Target, the cell division protein ZapA from Thermotoga: MKKKVSVRLGKRVYNLITDEDTEIVRRTIERIEKDFKRYEEYVDEVGIDHILFVMLANAVLENMKMAEKIRELKKKISYVLKDGEDVP

Starting minibinder: DEDENSGDLRLLAAYAIEPSGRTRPVDRSDPAERRAYRRALRRFRRRLAADPEARAHPFGISPPVEADGRRFFFIYLPRER

Here is the predicted structure of the unmutated complex.
């Protein structure tokens, strides 16, 4: 089921339509708003485009680091399961 | 003259804020703007050293920093060199 979600960043309101899980969407919006708050007092002076780009860069980097950690964890789990299978 | 990469801060970009509100890259070929830019960057480095919130993320963007009647902001890496 599609639903409309609104995000306020400074003077701008962004509307999104999504069929994603409500809890994941809520947490996503909360994170965006929390991260934006540190720039709110000077967003009109610096420009929302620069702020959104820095926020995007940080979010993408976090995603890439998490993906790498997941790959490393999968390797560790695979080794542990394999070692248990080889016990005489 | 290369405060851009010294200390705990690596500068990725520097912008001037014109009186109109327009932003543009710092013009380092202009001696007056270059001097003001360097002074603003030193002020920002002191603020960054004292502010753990500014160091909380891998990429940072500063508030406006004024020097010599000119305003700037910086995009930077706040972690160790």
């Amino acid at each position: 089921m599609k639903k409309k979600v609104s995000v306020r960043l400074g003077k701008r309101v962004y509307n999104l339509i999504t069929d994603e899980d409500t809890e994941i969407v809520r947490r996503t919006i909360e994170r965006i708003e929390k991260d934006f708050k540190r720039y709110e007092e000077y967003v009109d002076e610096v420009g929302i485009d620069h702020i959104l780009f820095v926020m995007l860069a940080n979010a993408v980097l976090e995603n890439m680091k998490m993906a790498e950690k997941i790959r490393e964890l999968k390797k560790k789990i695979s080794y542990v399961l394999k070692d248990g299978e080889d016990v005489p | 003259d290369e405060d851009e990469n010294s200390g705990d801060l690596r500068l990725l970009a520097a912008y001037a804020i014109e009186p109109s509100g327009r932003t543009r890259p710092v013009d380092r070929s202009d001696p007056a703007e270059r001097r003001a830019y360097r002074r603003a960057l030193r002020r920002f480095r002191r603020r960054l050293a004292a502010d753990p919130e500014a160091r909380a993320h891998p990429f940072g963007i500063s508030p406006p920093v004024e020097a010599d009647g000119r305003r700037f902001f910086f995009i930077y890496l706040p972690r160790e060199r």

The site is mostly helical. The target offers a nonpolar surface (Val46, Ile51, Val54, Ala57, Leu61) alongside Tyr39, His50, Asn58, a loop bearing Tyr42, and the charged Arg38 and Glu45. All structures and binding changes here are computed predictions, not observations. Each trial mutates the baseline, the best binder so far.

## Trial 1

What do Ala56 to Tyr, Gly60 to Asn and Ile61 to Thr do? Ala56 has no steady contact, Gly60 grazes target Val54, and Ile61 packs against target Tyr39, Val46, His50, Ile51 and Val54.

Prediction: They are expected to hurt. Asn60 hydrogen-bonds to target Arg38, but Thr61 keeps only His50 and Val54 of those packing partners, probably being too polar for this patch.

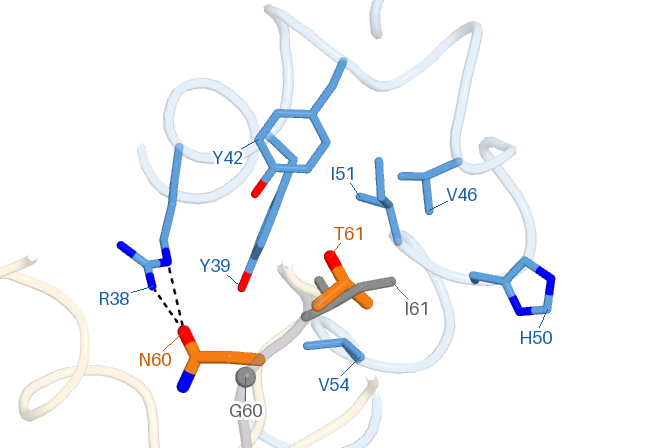
Ile61 to Thr and Gly60 to Asn (old side chains gray, new orange) near target Arg38, His50 and Val54 (blue). Dashes in these pictures mark polar contacts in a single prediction; the text goes by what most predictions agree on, which may be fewer bonds.

## Trial 2

What about His57 to Glu, Pro63 to Trp and Phe73 to His? His57 hydrogen-bonds to target Arg38, Pro63 rests on target Tyr42, and Phe73 on target Val46 and His50.

Prediction: The predicted effect is strongly negative. No reliable pose emerges, so contacts cannot explain it.

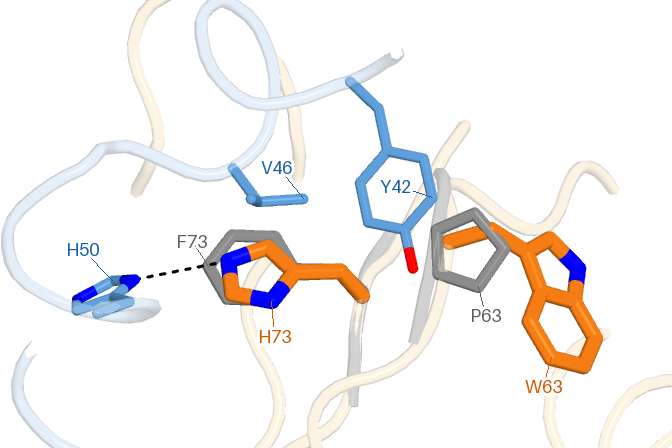
Phe73 to His and Pro63 to Trp beside target Tyr42, Val46 and His50.

## Trial 3

How do Ala54 to Asp, Pro64 to Asn and Phe73 to Tyr fare? Ala54 lacks steady contacts, Pro64 lies against target Tyr42, Glu45 and Val46, and Phe73 against target Val46 and His50.

Prediction: A much weaker binder is expected, its placement uncertain. Added polarity around target Val46 may be unwelcome.

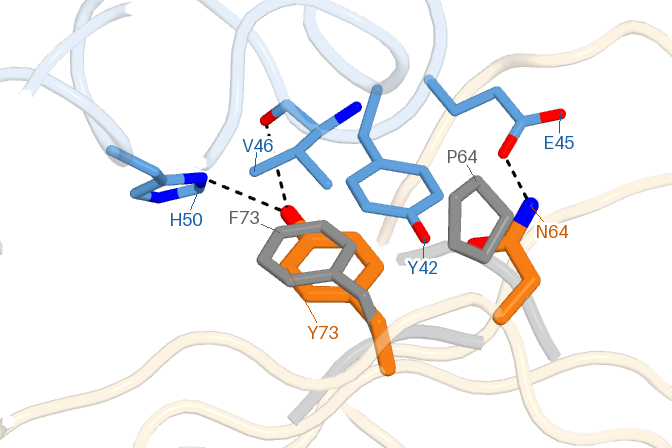
Phe73 to Tyr and Pro64 to Asn near target Tyr42 and Val46.

## Trial 4

What follows from Tyr15 to Leu, His57 to Phe and Pro58 to Leu? The originals contact target His50, Arg38 and Leu61, respectively.

Prediction: The variant comes out far behind in the prediction. It finds no dependable pose, leaving the cause open.

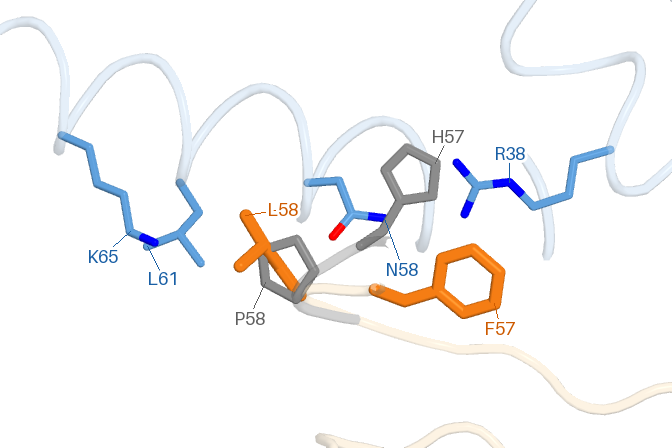
Pro58 to Leu and His57 to Phe near target Arg38 and Leu61.

## Trial 5

What do Glu53 to Ala, Ala54 to Asp and Ile61 to Val bring? Glu53 forms a salt bridge with target Arg38, Ala54 has no steady partner, and Ile61 covers the patch around target Val46 and Val54.

Prediction: This is expected to be a stronger binder, and it becomes the baseline. The bridge goes and Asp54 only brushes target Arg38. Val61 keeps isoleucine's packing partners and its backbone hydrogen bond to target Tyr42, suggesting that a smaller nonpolar branch suffices. No single mutation can be credited.

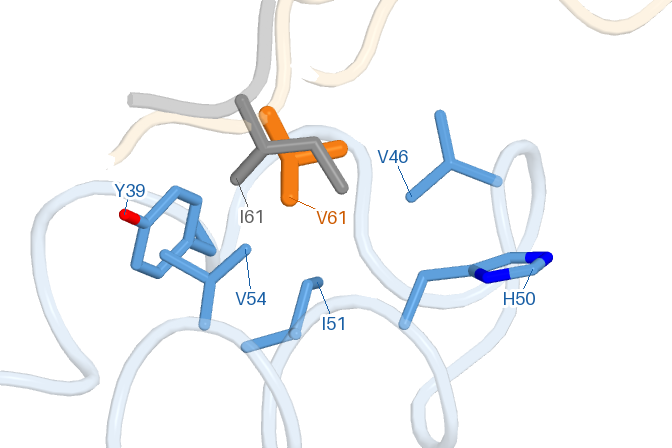
Ile61 to Val among target Tyr39, Val46, His50, Ile51 and Val54.

## Trial 6

What happens with Phe59 to Leu, Pro64 to Ala and Phe73 to Leu? Phe59 packs against target Ala57 and Asn58, while the other two share target Val46.

Prediction: They are expected to hurt badly, and no trustworthy pose remains. Shrinking all three may remove too much nonpolar surface.

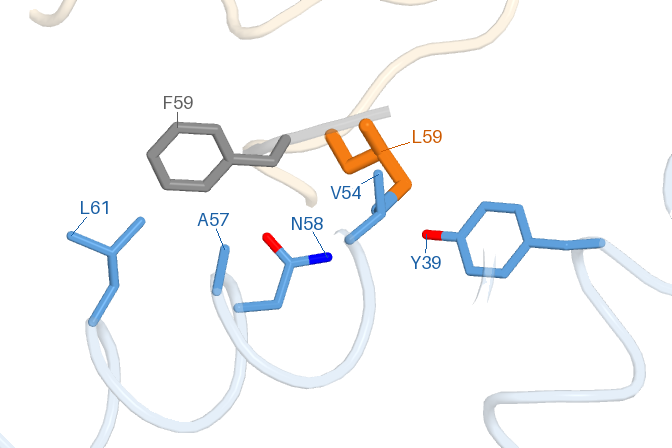
Phe59 to Leu near target Val54, Ala57 and Asn58.

## Trial 7

What of Thr23 to Pro, Asp54 to Ala and His57 to Gln? Thr23 grazes target Glu45, Asp54 grazes target Arg38, and His57 now lies on target Asp35 and Arg38.

Prediction: The predicted effect is negative. Gln57 only skims target Arg38 and Asn58, and binder Pro64 loses target Val46. Looser packing may be responsible.

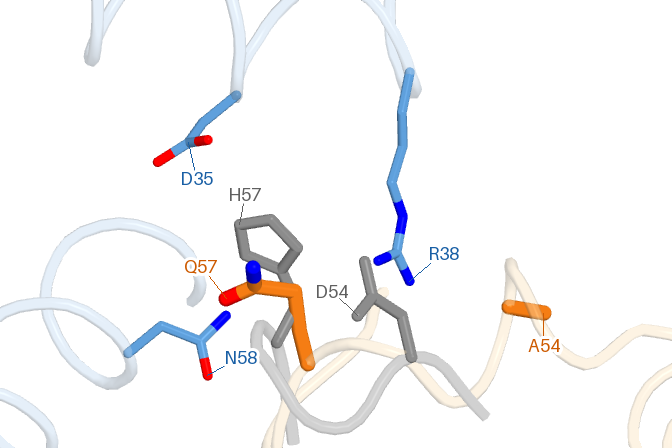
His57 to Gln and Asp54 to Ala near target Asp35, Arg38 and Asn58.

## Trial 8

Where do Ile17 to Leu, Pro64 to Val and Phe73 to Glu lead? Ile17 brushes target Glu45, and Pro64 and Phe73 both cover target Val46.

Prediction: Far weaker binding is expected, with no settled pose. A carboxylate plausibly suits neither target Val46 nor the acidic Glu45 beside it.

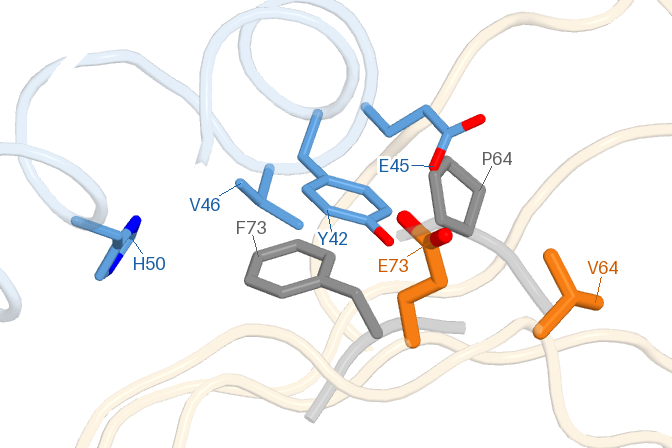
Phe73 to Glu and Pro64 to Val near target Glu45, Val46 and His50.

## Trial 9

How about Pro58 to Glu, Ser62 to Phe and Pro64 to Lys? Pro58 sits on target Leu61, while target Tyr42 and Val46 meet Ser62 lightly and Pro64 closely.

Prediction: This design falls well behind in the prediction and cannot be placed reliably. Losing both prolines may loosen the binder's loops.

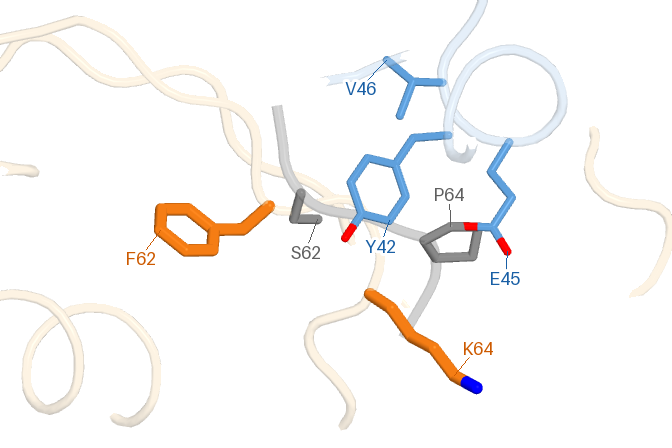
Pro64 to Lys and Ser62 to Phe near target Tyr42, Glu45 and Val46.

## Trial 10

What do Ile17 to Pro, Gly60 to Pro and Ser62 to Gly do? Their contacts are faint: Ile17 with target Glu45, Gly60 with target Tyr39 and Val54, Ser62 with target Tyr42 and Val46.

Prediction: The predicted effect is strongly negative, and the pose is unresolved. Proline lacks a backbone NH and may disrupt both strands it enters.

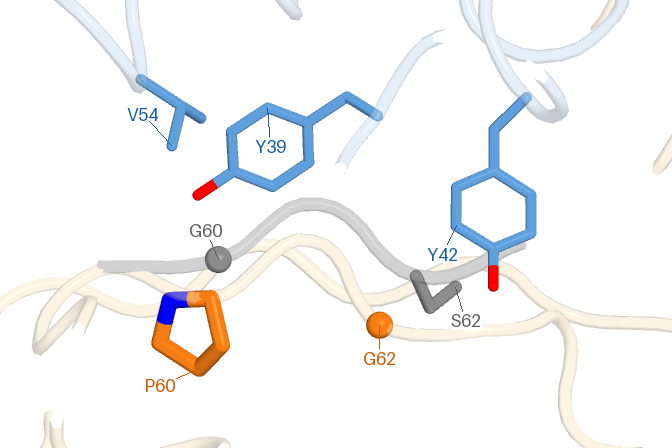
Ser62 to Gly and Gly60 to Pro near target Tyr39, Tyr42 and Val54.

## Trial 11

What comes of Tyr15 to Ser, Ser62 to Gln and Pro64 to Arg? Tyr15 leans on target His50, Ser62 skims target Tyr42, and Pro64 packs against target Tyr42, Glu45 and Val46.

Prediction: A much weaker binder is expected. As in every trial replacing Pro64, no credible pose appears, hinting that its rigid ring matters.

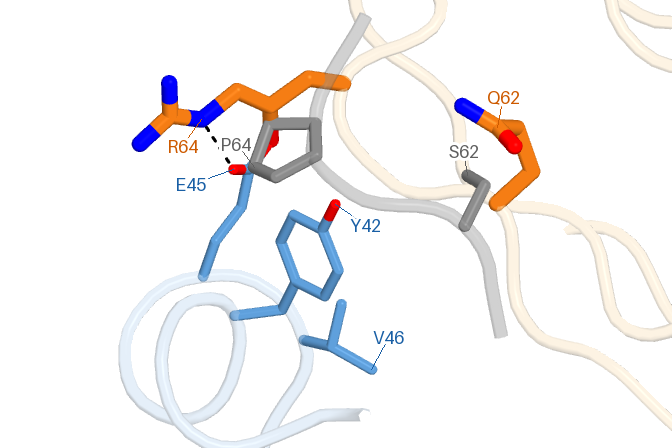
Pro64 to Arg and Ser62 to Gln near target Tyr42 and Glu45.

## Trial 12

How do Ile17 to Val, Pro58 to His and Phe59 to Leu fare? Ile17 grazes target Glu45, Pro58 touches target Leu61, and Phe59 lies on target Ala57 and Asn58.

Prediction: They are expected to hurt. Leu59 keeps the backbone hydrogen bond to target Asn58, but it and His58 both lose their packing, a likely cause.

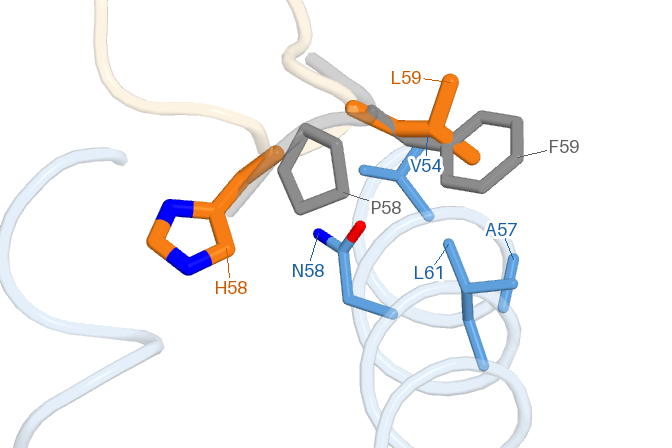
Phe59 to Leu and Pro58 to His near target Ala57, Asn58 and Leu61.

## Trial 13

What about His57 to Trp, Phe59 to Ile and Arg71 to Trp? His57 contacts target Asp35 and Arg38, Phe59 contacts target Ala57 and Asn58, and Arg71 pairs with target Glu45.

Prediction: The variant comes out behind in the prediction. Trp57 adds target Asn58, but Ile59 packs only against target Val54 and the salt bridge disappears. Those losses probably dominate.

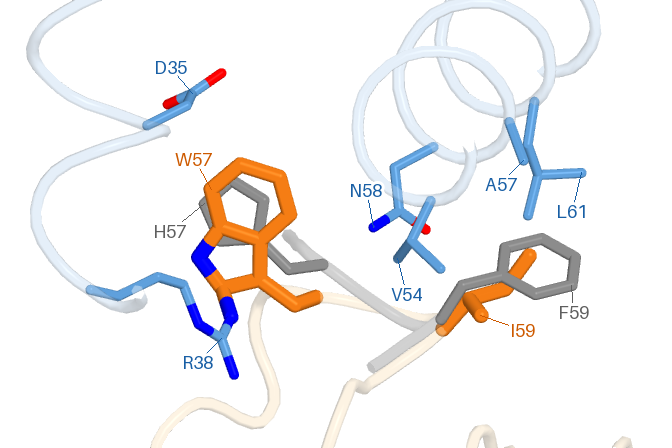
Phe59 to Ile and His57 to Trp near target Arg38, Val54 and Asn58.

## Trial 14

What follows from Ala32 to Arg, His57 to Gln and Pro78 to Leu? Only His57 has steady contacts, with target Asp35 and Arg38.

Prediction: The predicted effect is positive, and all three join the baseline. Gln57 packs against target Asn58 and hydrogen-bonds to it, a natural pairing of amides. Gln57 lacked that bond in trial 7, so Arg32 or Leu78, neither steadily touching the target, may contribute indirectly.

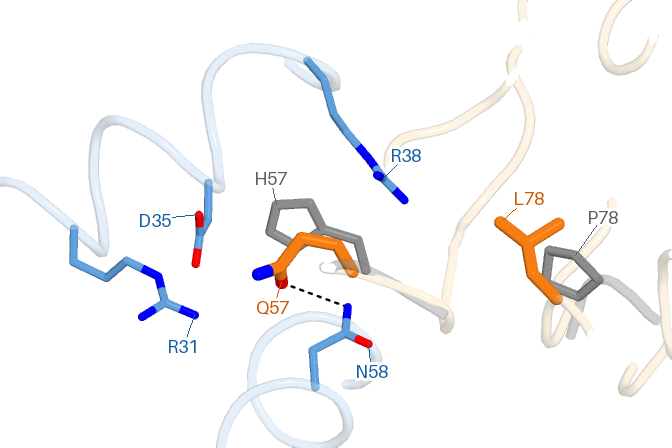
His57 to Gln and Pro78 to Leu, with target Asp35, Arg38 and Asn58.

## Trial 15

Where do Ile17 to Pro, Ser62 to Ile and Arg71 to Leu lead? Ile17 brushes target Glu45, Ser62 brushes target Tyr42 and Val46, and Arg71 forms the Glu45 salt bridge.

Prediction: They are expected to hurt greatly. The bridge vanishes, and binder Phe59 and Val61 shed some packing, suggesting the interface shifts.

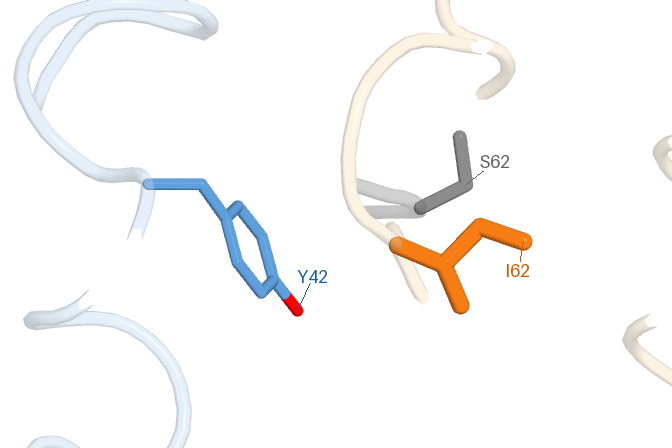
Ser62 to Ile beside target Tyr42.

## Trial 16

What do Ala50 to Arg, Gln57 to Ser and Phe73 to Leu bring? Ala50 has no steady contact, Gln57 bonds to target Asn58, and Phe73 covers target Val46 and His50.

Prediction: A weaker binder is expected. Leu73 keeps both partners. Ser57 makes a backbone hydrogen bond with target Arg38 but loses Asn58, perhaps being too short.

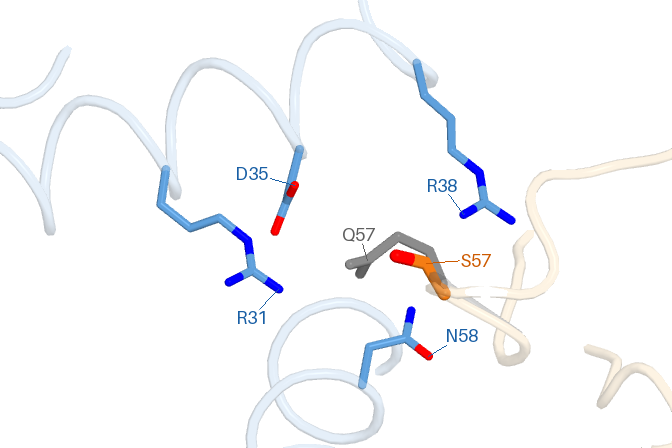
Gln57 to Ser near target Arg38 and Asn58.

## Trial 17

What happens with Gln57 to Phe, Phe59 to Ala and Phe73 to Trp? Gln57 bonds to target Asn58, Phe59 now spans target Val54, Ala57, Asn58 and Leu61, and Phe73 meets target Val46 and His50.

Prediction: The design lands far behind in the prediction. Trp73 keeps its partners and Phe57 packs without hydrogen-bonding. Ala59 retains only a backbone bond to target Asn58, and its lost packing is probably costly.

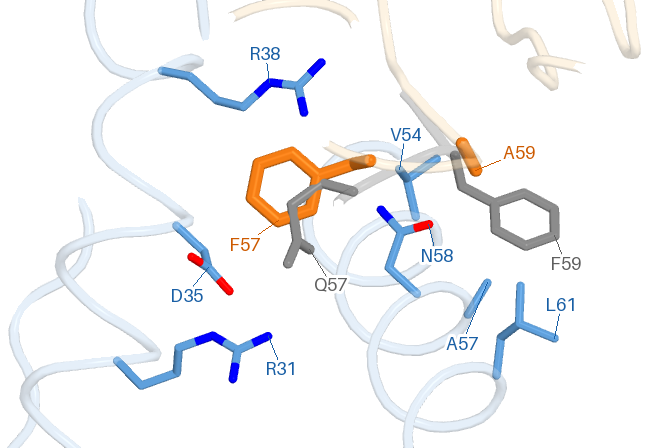
Phe59 to Ala and Gln57 to Phe near target Val54, Asn58 and Leu61.

## Trial 18

What of Ile17 to Ser, Pro58 to Tyr and Ser62 to His? Pro58 rests on target Leu61, while Ile17 grazes target Glu45 and Ser62 grazes target Tyr42 and Val46.

Prediction: The predicted effect is strongly negative. Tyr58 reaches target Lys65, but binder Glu80 loses its salt bridge there, and binder Phe59 and Val61 lose some packing. The bulkier ring may displace its neighbours.

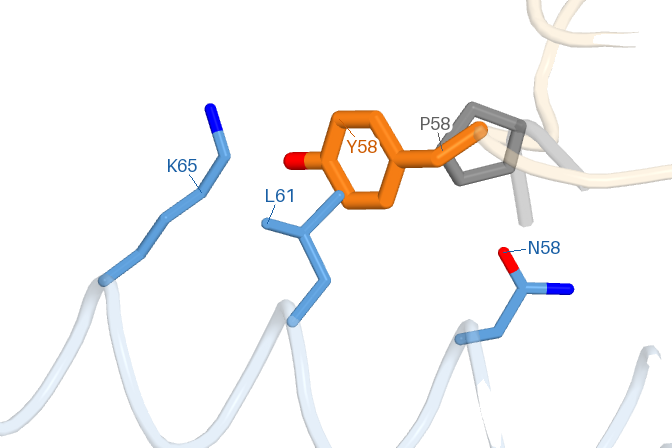
Pro58 to Tyr near target Leu61 and Lys65.

## Trial 19

How do Phe59 to Tyr, Val61 to Arg and Phe73 to Gly fare? Together the originals cover the target from Val46 and His50 to Val54 and Leu61.

Prediction: This is expected to be a far weaker binder, with no convincing pose. Adding charge and removing a ring probably spoil the nonpolar fit.

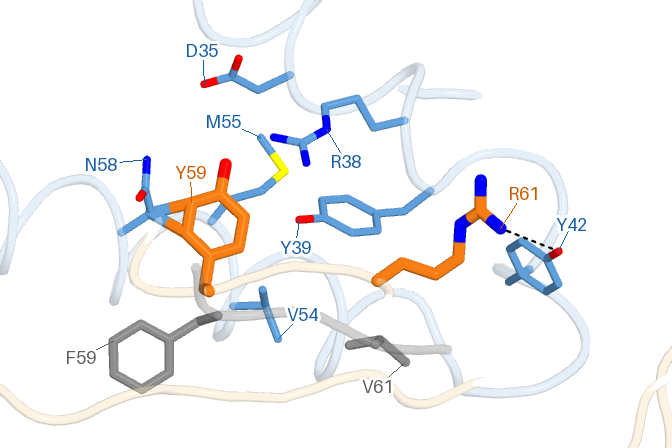
Phe59 to Tyr and Val61 to Arg near target Tyr39, Val54 and Asn58.

## What the target wants

The best design carries the mutations of trials 5 and 14. It is expected to be a much stronger binder than the start, and its interface is modelled with confidence.

Final sequence: DEDENSGDLRLLAAYAIEPSGRTRPVDRSDPRERRAYRRALRRFRRRLAADPADRAQPFGVSPPVEADGRRFFFIYLLRER

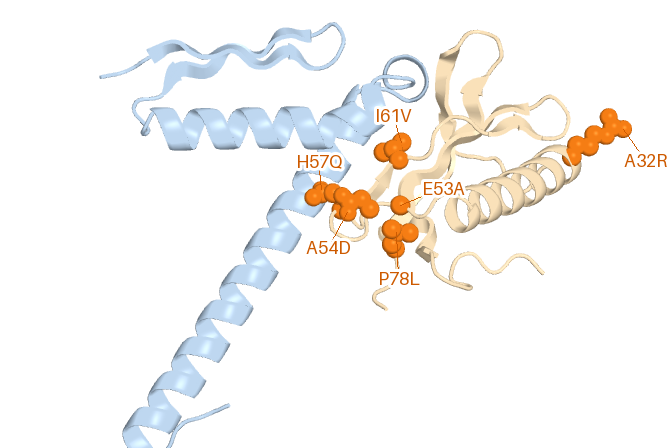
The final complex, with the target pale blue, the binder pale orange and changed side chains as orange spheres.

The predictions favor a binder strand carrying Phe59 across target Val54, Ala57, Asn58 and Leu61, and a compact nonpolar Val61 against target Val46, His50, Ile51 and Val54. Backbone hydrogen bonds tie these two residues to target Arg38, Asn58 and Tyr42.

Around that strand, they favor binder rings: Pro58 on target Leu61, Pro63 and Pro64 on target Tyr42, and Phe73 and Tyr15 on target His50, joined by Ile75. At the edges, binder Gln57 offers an amide to target Asn58, while Arg71 and Glu80 complement target Glu45 and Lys65.

They disfavor shrinking binder Phe59, placing polar or charged groups at binder positions 61 and 73, replacing Pro58 or Pro64, and losing Arg71's charge. Because mutations always came in groups, each preference is an inference.